Editing a minibinder against a winged helix-turn-helix domain

A small protein surface where greasy and charged side chains lie close together poses a chemical problem. A binder has to shelter nonpolar atoms from water without leaving polar groups buried and unpaired. The surface here belongs to a winged helix-turn-helix domain-containing protein from Actinomycetes, and the sequence may be just one domain of that protein.

Target sequence: MGSLVVDPGRFEIRVDGRLTECTPGEFRVLEILASAPGRVFTRKQILERLHGINRYVTTSTVDGHVMNLRRKIERDPTRPGLLLTVYGVGYKVAEVRSADEVCGGGGVSRAR

Starting minibinder, 77 residues: PSPRERREAARRLRRLKRRLRRLQRRVDADPDLSPEPRSDLEEWAAIGEGIEDPDQYQHLLEKTERLFERAKREAAQ

In silico complex, binder last:
Amino acid sequence: MGSLVVDPGRFEIRVDGRLTECTPGEFRVLEILASAPGRVFTRKQILERLHGINRYVTTSTVDGHVMNLRRKIERDPTRPGLLLTVYGVGYKVAEVRSADEVCGGGGVSRAR
Amino acid sequence: PSPRERREAARRLRRLKRRLRRLQRRVDADPDLSPEPRSDLEEWAAIGEGIEDPDQYQHLLEKTERLFERAKREAAQ
């Protein structure tokens, strides 16, 4: 199906149906990006959503989370197909369409 | 949900929040843990403050407990 599924209610990530364990920061970065597949989020936008009580997270922390996520979700982390860099702008999750539904049921966007 | 179900959920949530706070105190008091596990637990706690669903909170707590136990095991090695 779509090779990447994010379940915010359970703090779970599935890659090709397999549960993938992530740290809190990794999960939140991926959750933010997966809420709008195909849209680019700047590092600042990602940081704003990561900040809870830990305001000292930096853009370098975001880069580290992306690198760790790629090791976990990409077939080849050196040639990412799911978690993409848009040079000079930020990061995005590729539009990985679910085989059965092209809808916003898995994200924030409206599908109906 | 009924008023009873809301009271039970609130009671569960308070109990789960106490458990997470107790876990954080154990992290702070543990001399063998690195600052990184402490920072991760602070991030999980921050995520938890926005959760009102006890089932969702319980899942968060379970993940956090597993991470803490792993960090303790590695520190003991």
């Amino acid at each position: 199906m779509g090779s990447l599924v994010v379940d915010p209610g359970r703090f779970e990530i599935r890659v090709d149906g397999r549960l993938t364990e992530c740290t809190p920061g990794e999960f939140r970065v991926l959750e933010i990006l997966a809420s709008a597949p195909g849209r680019v989020f700047t590092r600042k936008q990602i940081l704003e959503r990561l900040h809870g009580i830990n305001r000292y997270v930096t853009t370098s922390t975001v880069d580290g989370h992306v690198m760790n996520l790629r090791r976990k979700i990409e077939r080849d982390p050196t040639r990412p197909g799911l978690l993409l860099t848009v040079y000079g702008v930020g990061y995005k999750v590729a539009e990985v369409r679910s085989a059965d539904e092209v809808c916003g049921g898995g994200g924030v966007s409206r599908a109906r | 949900p009924s008023p009873r179900e809301r009271r039970e959920a609130a009671r569960r949530l308070r109990r789960l929040k106490r458990r997470l706070r107790r876990l954080q105190r154990r992290v702070d008091a543990d001399p063998d843990l690195s600052p990184e596990p402490r920072s991760d637990l602070e991030e999980w706690a921050a995520i938890g403050e926005g959760i009102e669903d006890p089932d969702q909170y319980q899942h968060l707590l379970e993940k956090t407990e597993r991470l803490f136990e792993r960090a303790k095991r590695e520190a003991a090695q």

The structures and binding effects below are all a computer model's best estimates, and none has been measured. Each round edits the template, meaning the best binder so far, and compares the variant with it. The starting binder is the first template, and the model cannot place it on the target with confidence.

Round 1 makes the edit E42M. According to the prediction, this variant binds the target about as well as the template. The edit trades a charged glutamate in the binder's second helix for a flexible, nonpolar methionine, but Met42 finds no lasting partner on the target. Extra greasy surface presumably offers little unless it has something to lie against. The template is unchanged.

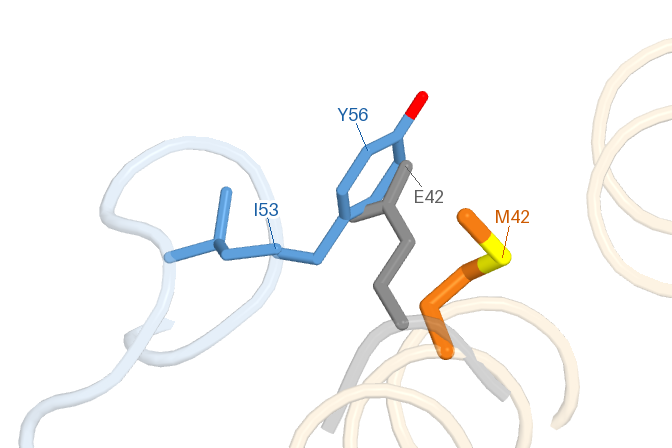
The E42M edit near target Ile53 and Tyr56, with the old side chain in gray, the new one in orange and target residues in blue. The close-ups each come from a single predicted structure, whose polar contacts are dashed; the description keeps to bonds found in a majority of the models.

Round 2 tries I47L, also in the second helix. The variant's affinity probably rises above the template's. Where the binder had no reliable placement with Ile47, Leu47 now rests against target Phe11 and Arg28. Leucine branches one carbon farther from the backbone than isoleucine and sits more comfortably in a helix. That shape may help it reach the phenyl ring and the hydrocarbon stretch of the arginine. I47L is carried forward.

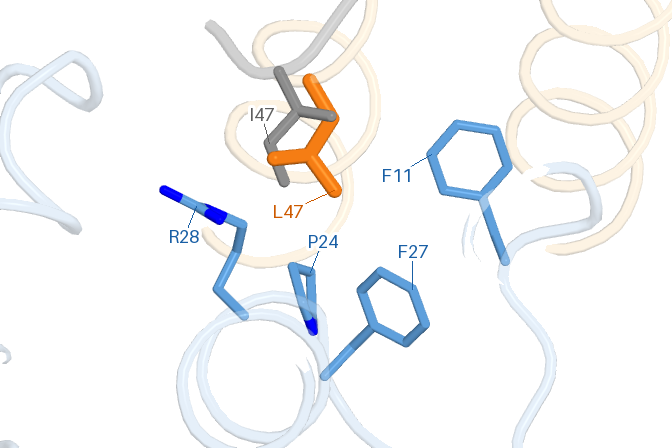
The I47L edit with target Phe11, Pro24, Phe27 and Arg28.

Round 3 combines S39R, I51V and T64A. With these edits, the binder is predicted to grip the target far better. In the second helix, Ser39 had no regular contact, and Arg39 only grazes target Asn54. In the loop after that helix, Val51 touches target Phe11 more lightly than Ile51 did. Position 64, in the third helix, stays clear of the interface as either residue.

The more telling changes lie elsewhere. Binder Glu43 now lies against target Asn54 and hydrogen bonds to it, binder Leu47 gains target Pro24, and binder Trp44 leaves target Phe27. The second helix seems to settle into a better position, though no single edit can be credited. All three join the template.

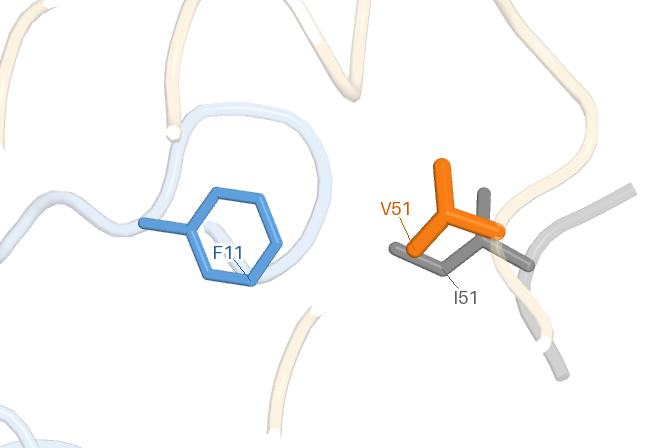
The I51V edit beside target Phe11.

Round 4 pairs D30L with D32G. The prediction has this variant binding better than the template. Both positions lie in the loop between the binder's first two helices, and neither keeps up a contact with the target before or after, so the contacts do not explain the gain. Removing two negative charges or adding a flexible glycine might ease the turn. Both edits are carried forward.

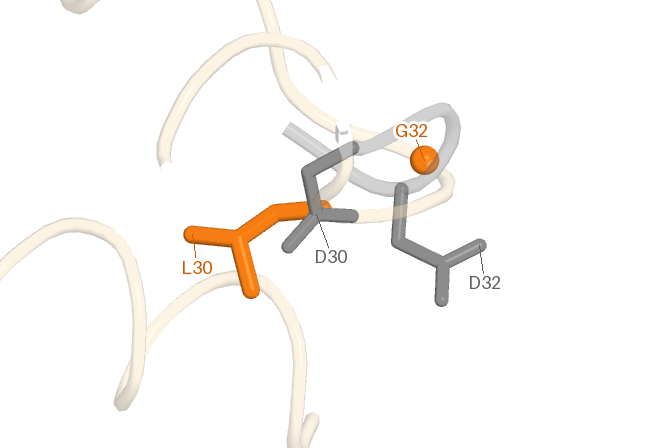
The D30L and D32G edits, with no target residue close enough to be drawn.

Round 5 introduces E43P, Q56V and L60F. Affinity probably sinks far below the template's, and the model can no longer settle on a placement. In the template, binder Glu43 lies against target Pro24, Ile53 and Asn54 and hydrogen bonds to the last. In the binder's third helix, Gln56 hydrogen bonds to the backbone of target Pro8 and rests on Gly9 and Phe11, while binder Leu60 also leans on that phenylalanine.

Each edit is a plausible culprit. Proline disrupts helices, valine has no side-chain group for hydrogen bonding, and phenylalanine may crowd a space that fits leucine. The template stays.

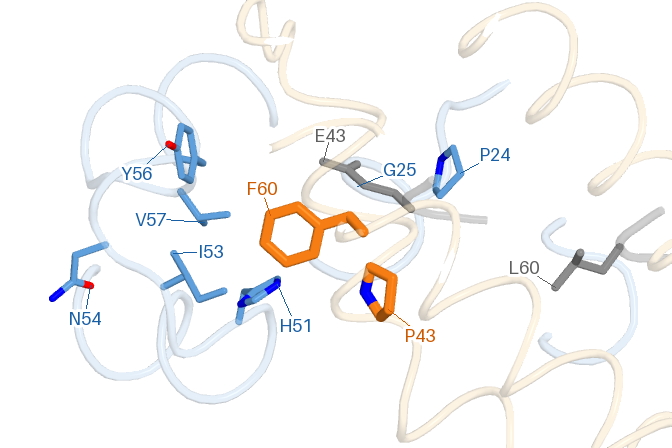
The E43P and L60F edits, shown with target residues including Pro24, Ile53, Asn54 and Val57.

Round 6 tests K17R with E43P. This binder is expected to grip the target far worse, and again it has no dependable placement. Lys17, in the binder's first helix, has no steady role at the interface, and arginine preserves its charge. Suspicion therefore falls on binder Pro43, although it is not tested alone. Proline removes both the carboxylate that pairs with target Asn54 and a backbone NH that helps hold the helix together. Neither edit is kept.

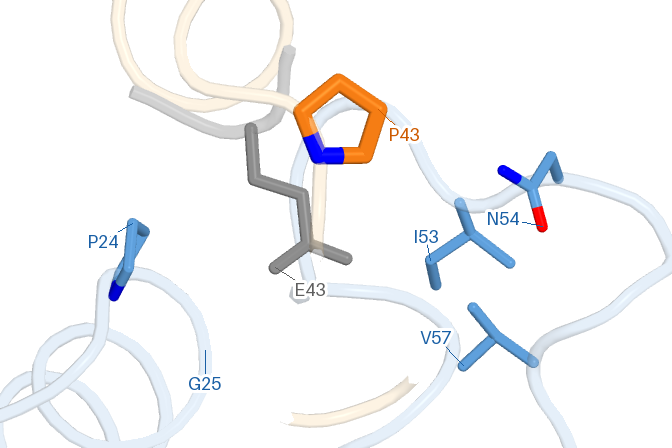
The E43P edit with target Pro24, Gly25, Ile53, Asn54 and Val57.

Round 7 brings in E43K and L47F. According to the prediction, the variant binds far worse than the template. Binder Lys43 reverses the charge and keeps only target Pro24, losing Ile53 and the hydrogen bond to Asn54. Binder Leu47 by now sits on target Pro24 and Ile53, whereas the larger Phe47 lies on Phe11, Pro24 and Arg28.

The rest of the helix shifts too. Binder Trp44 gains packing and a backbone hydrogen bond with target Cys22, but binder Asp40 loses target Thr23 and Pro24, and binder Ala46 loses target Ile53. The new contacts apparently cannot make up for drifting away from the target's Ile53 and Asn54. Either edit could be responsible, and both are dropped.

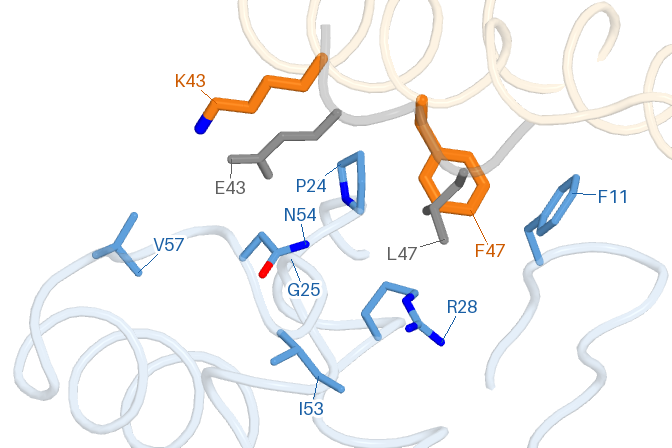
The L47F and E43K edits, shown with target residues including Phe11, Pro24, Arg28, Ile53 and Asn54.

Round 8 makes W44Y and K63T. The variant's affinity probably falls far below the template's, and no clear bound arrangement emerges. The broad indole of binder Trp44 spans target Phe11, Thr23 and Pro24, an area the smaller tyrosine ring may not cover. Lys63, in the binder's third helix, lies along target Phe11 and hydrogen bonds to its backbone, which the short threonine probably cannot reach. The two effects cannot be separated, and the template stands.

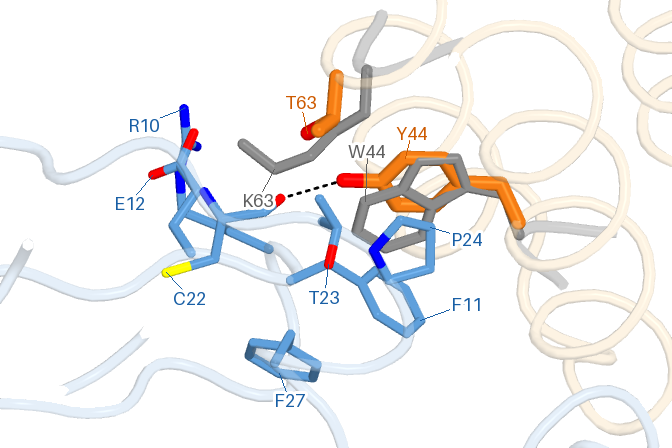
The W44Y and K63T edits, shown with target residues including Phe11, Thr23 and Pro24.

Round 9 tries R39F alone. With it, the binder's modelled grip is far worse. Binder Arg39 only brushes target Asn54, while Phe39 packs against Asn54 and Val57, and binder Leu47 picks up target Arg28. However, binder Glu43 loses its contacts with target Ile53 and Asn54, including the hydrogen bond. The ring may displace its neighbor one helical turn away, so more contact at the edited position can come at the expense of the interface as a whole. Arg39 stays.

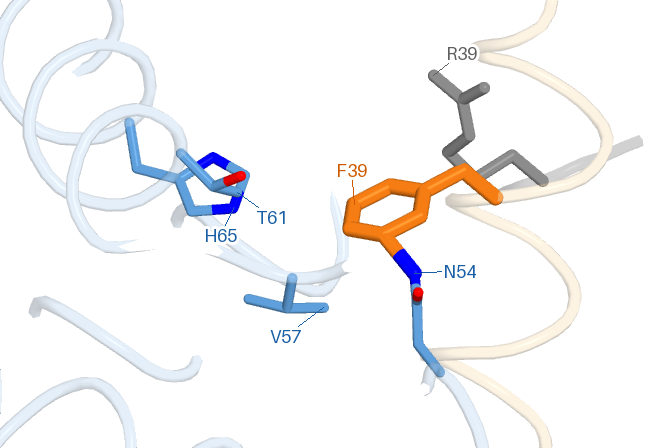
The R39F edit with target Asn54, Val57, Thr61 and His65.

Round 10 tests R39N at the same position. The prediction is that this variant binds far worse than the template. Binder Asn39 loses the faint touch on target Asn54, too small a change to explain so large a drop. Since neither an aromatic ring nor a small amide replaces arginine, its length or charge may matter indirectly, perhaps by steadying the helix or the nearby Glu43. The edit is discarded.

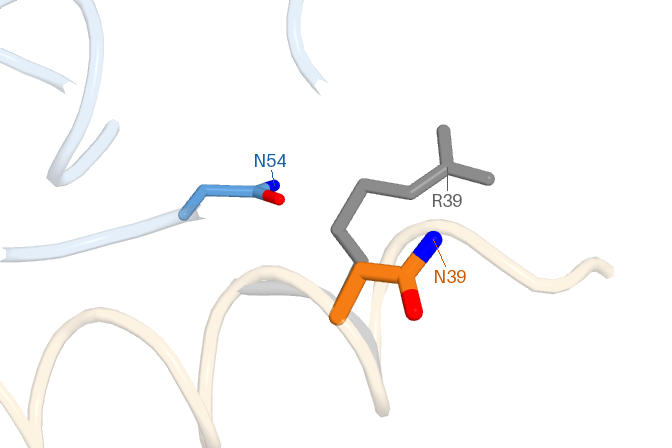
The R39N edit beside target Asn54.

Round 11 makes R66K in the third helix. Affinity probably stays level with the template's. Binder Arg66 forms a salt bridge with target Glu21, and Lys66 forms it too. A positive charge on a long side chain appears to be enough here. With no gain, the template keeps Arg66.

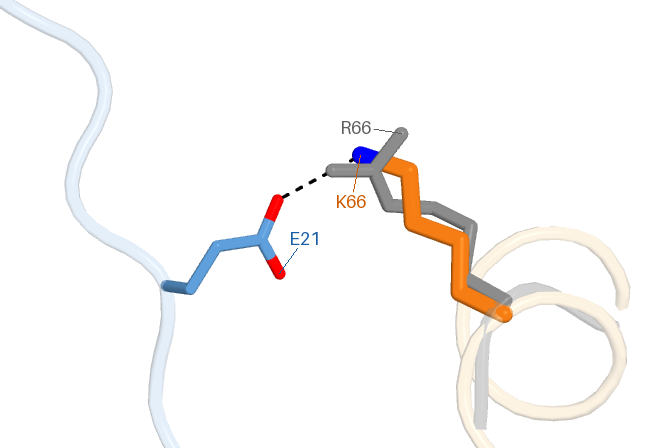
The R66K edit beside target Glu21.

Round 12 pairs V51R with R66D. This binder is predicted to hold the target far worse. Binder Arg51 turns valine's light touch on target Phe11 into real packing and adds a salt bridge with target Glu31. Binder Asp66, however, loses the bridge to target Glu21 and brings a like charge to that area. Binder Asp40 and Trp44 also let go of target Thr23. The charge reversal is a reasonable suspect, but the round cannot show whether Arg51 alone would help or hurt. Neither edit is kept.

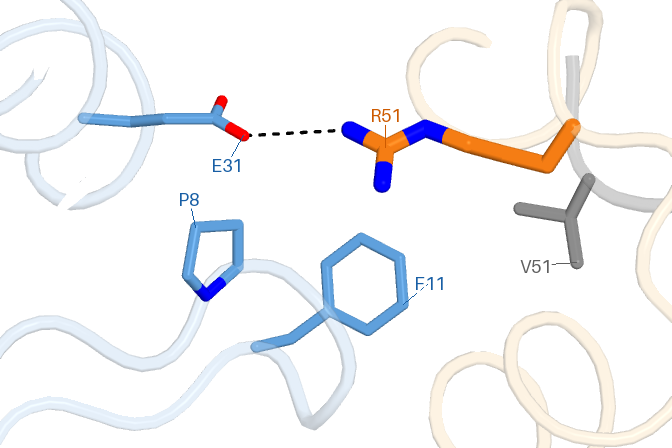
The V51R edit with target Pro8, Phe11 and Glu31.

Round 13 tries E43Q. According to the prediction, the variant binds far worse than the template. Binder Gln43 still lies on target Pro24 and Ile53, but its packing and hydrogen bond with Asn54 are gone, and binder Trp44 returns to target Phe27. Glutamine has nearly the shape of glutamate, so this single edit points to the carboxylate itself. A charged acceptor may hold the asparagine's amide more firmly than a neutral one does. Glu43 remains.

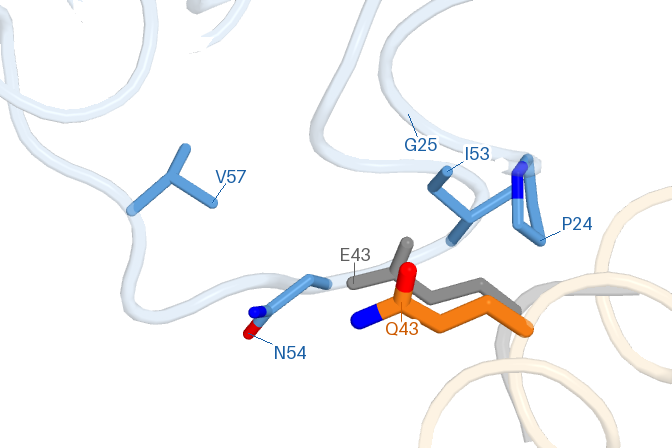
The E43Q edit with target Pro24, Gly25, Ile53, Asn54 and Val57.

Round 14 combines D40T, L60V and R66Q. The variant's affinity probably drops far below the template's. Binder Asp40 sits on target Thr23 and Pro24, whereas Thr40 merely skims the proline. Binder Val60 still rests on target Phe11, as leucine did, but the neutral Gln66 keeps only a slight contact with target Glu21 in place of the salt bridge.

Elsewhere, binder Glu43 loses target Asn54, and binder Leu47 moves off target Ile53 and onto Arg28. The second helix seems to slip, with no one edit clearly to blame. The template is unchanged.

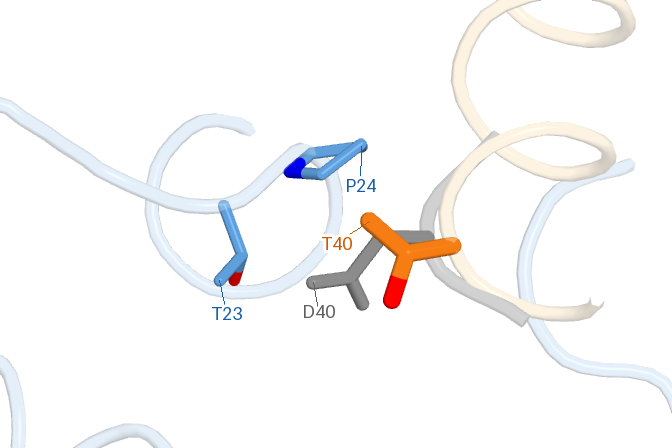
The D40T edit with target Thr23 and Pro24.

Round 15 makes R70K. With this edit, the binder is expected to grip the target about the same. Arg70, in the binder's third helix, only just reaches target Glu21, and Lys70 makes no consistent contact. The charge is preserved, and the lost touch seems to count for little. The template keeps Arg70.

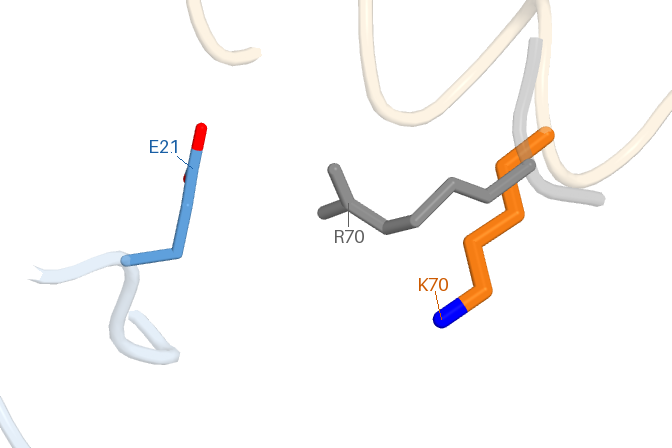
The R70K edit near target Glu21.

Round 16 tests E43N with Q56D. The prediction has this variant binding far worse than the template. Binder Asn43 retains glutamate's contacts with target Pro24, Ile53 and Asn54, hydrogen bond included. Binder Asp56 keeps only target Gly9, losing Phe11 and the bond to the Pro8 backbone, while binder Val51 presses more closely on target Phe11.

Aspartate is shorter than glutamine and cannot ordinarily donate a hydrogen bond to a backbone carbonyl, which could explain the drop. Position 43 has also lost its charge, though, so the surviving contacts do not prove asparagine harmless. Both edits are dropped.

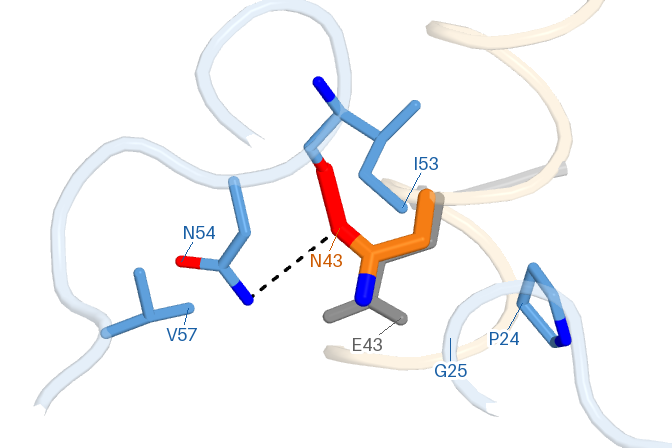
The E43N edit with target Pro24, Gly25, Ile53, Asn54 and Val57.

The best design overall is the template from round 4, carrying D30L, D32G, S39R, I47L, I51V and T64A. It is predicted to bind far better than the starting binder, and the model is confident of its interface.

Final sequence: PSPRERREAARRLRRLKRRLRRLQRRVDALPGLSPEPRRDLEEWAALGEGVEDPDQYQHLLEKAERLFERAKREAAQ

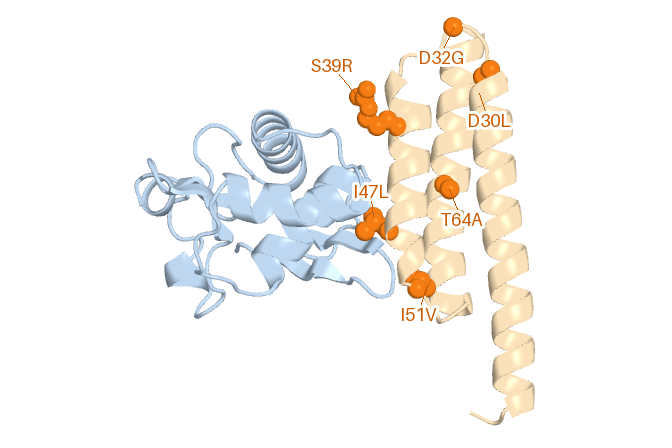
The whole final complex, with the target in pale blue, the binder in pale orange and side chains that differ from the start as orange spheres.

The predictions favor a binder that meets this target with two helices. The binder's second helix covers the target's Thr23, Pro24, Ile53 and Asn54, using Asp40, the small Ala46, a leucine at 47 and a broad tryptophan at 44 that also reaches target Phe11. Single edits give the clearest support to leucine over isoleucine at 47, to glutamate at 43 as the partner for target Asn54, and to arginine at 39 despite its slight contact.

The binder's third helix gathers around target Phe11, with Leu60 supplying nonpolar packing and the long Gln56 and Lys63 both packing and hydrogen bonding to the target's backbone. Binder His59 lies against target Arg10 and hydrogen bonds to it, though it is never varied. Position 66 pairs with target Glu21 about equally well as arginine or lysine.

The predictions argue against glutamine at 43 and phenylalanine or asparagine at 39. On the weaker evidence of combined edits, they also discourage proline, lysine or asparagine at 43, a bulky ring at 47, smaller side chains at 44, 56 and 63, and losing the positive charge at 66. Above all, they favor protecting the existing fit around target Ile53 and Asn54 over adding contacts that disturb it.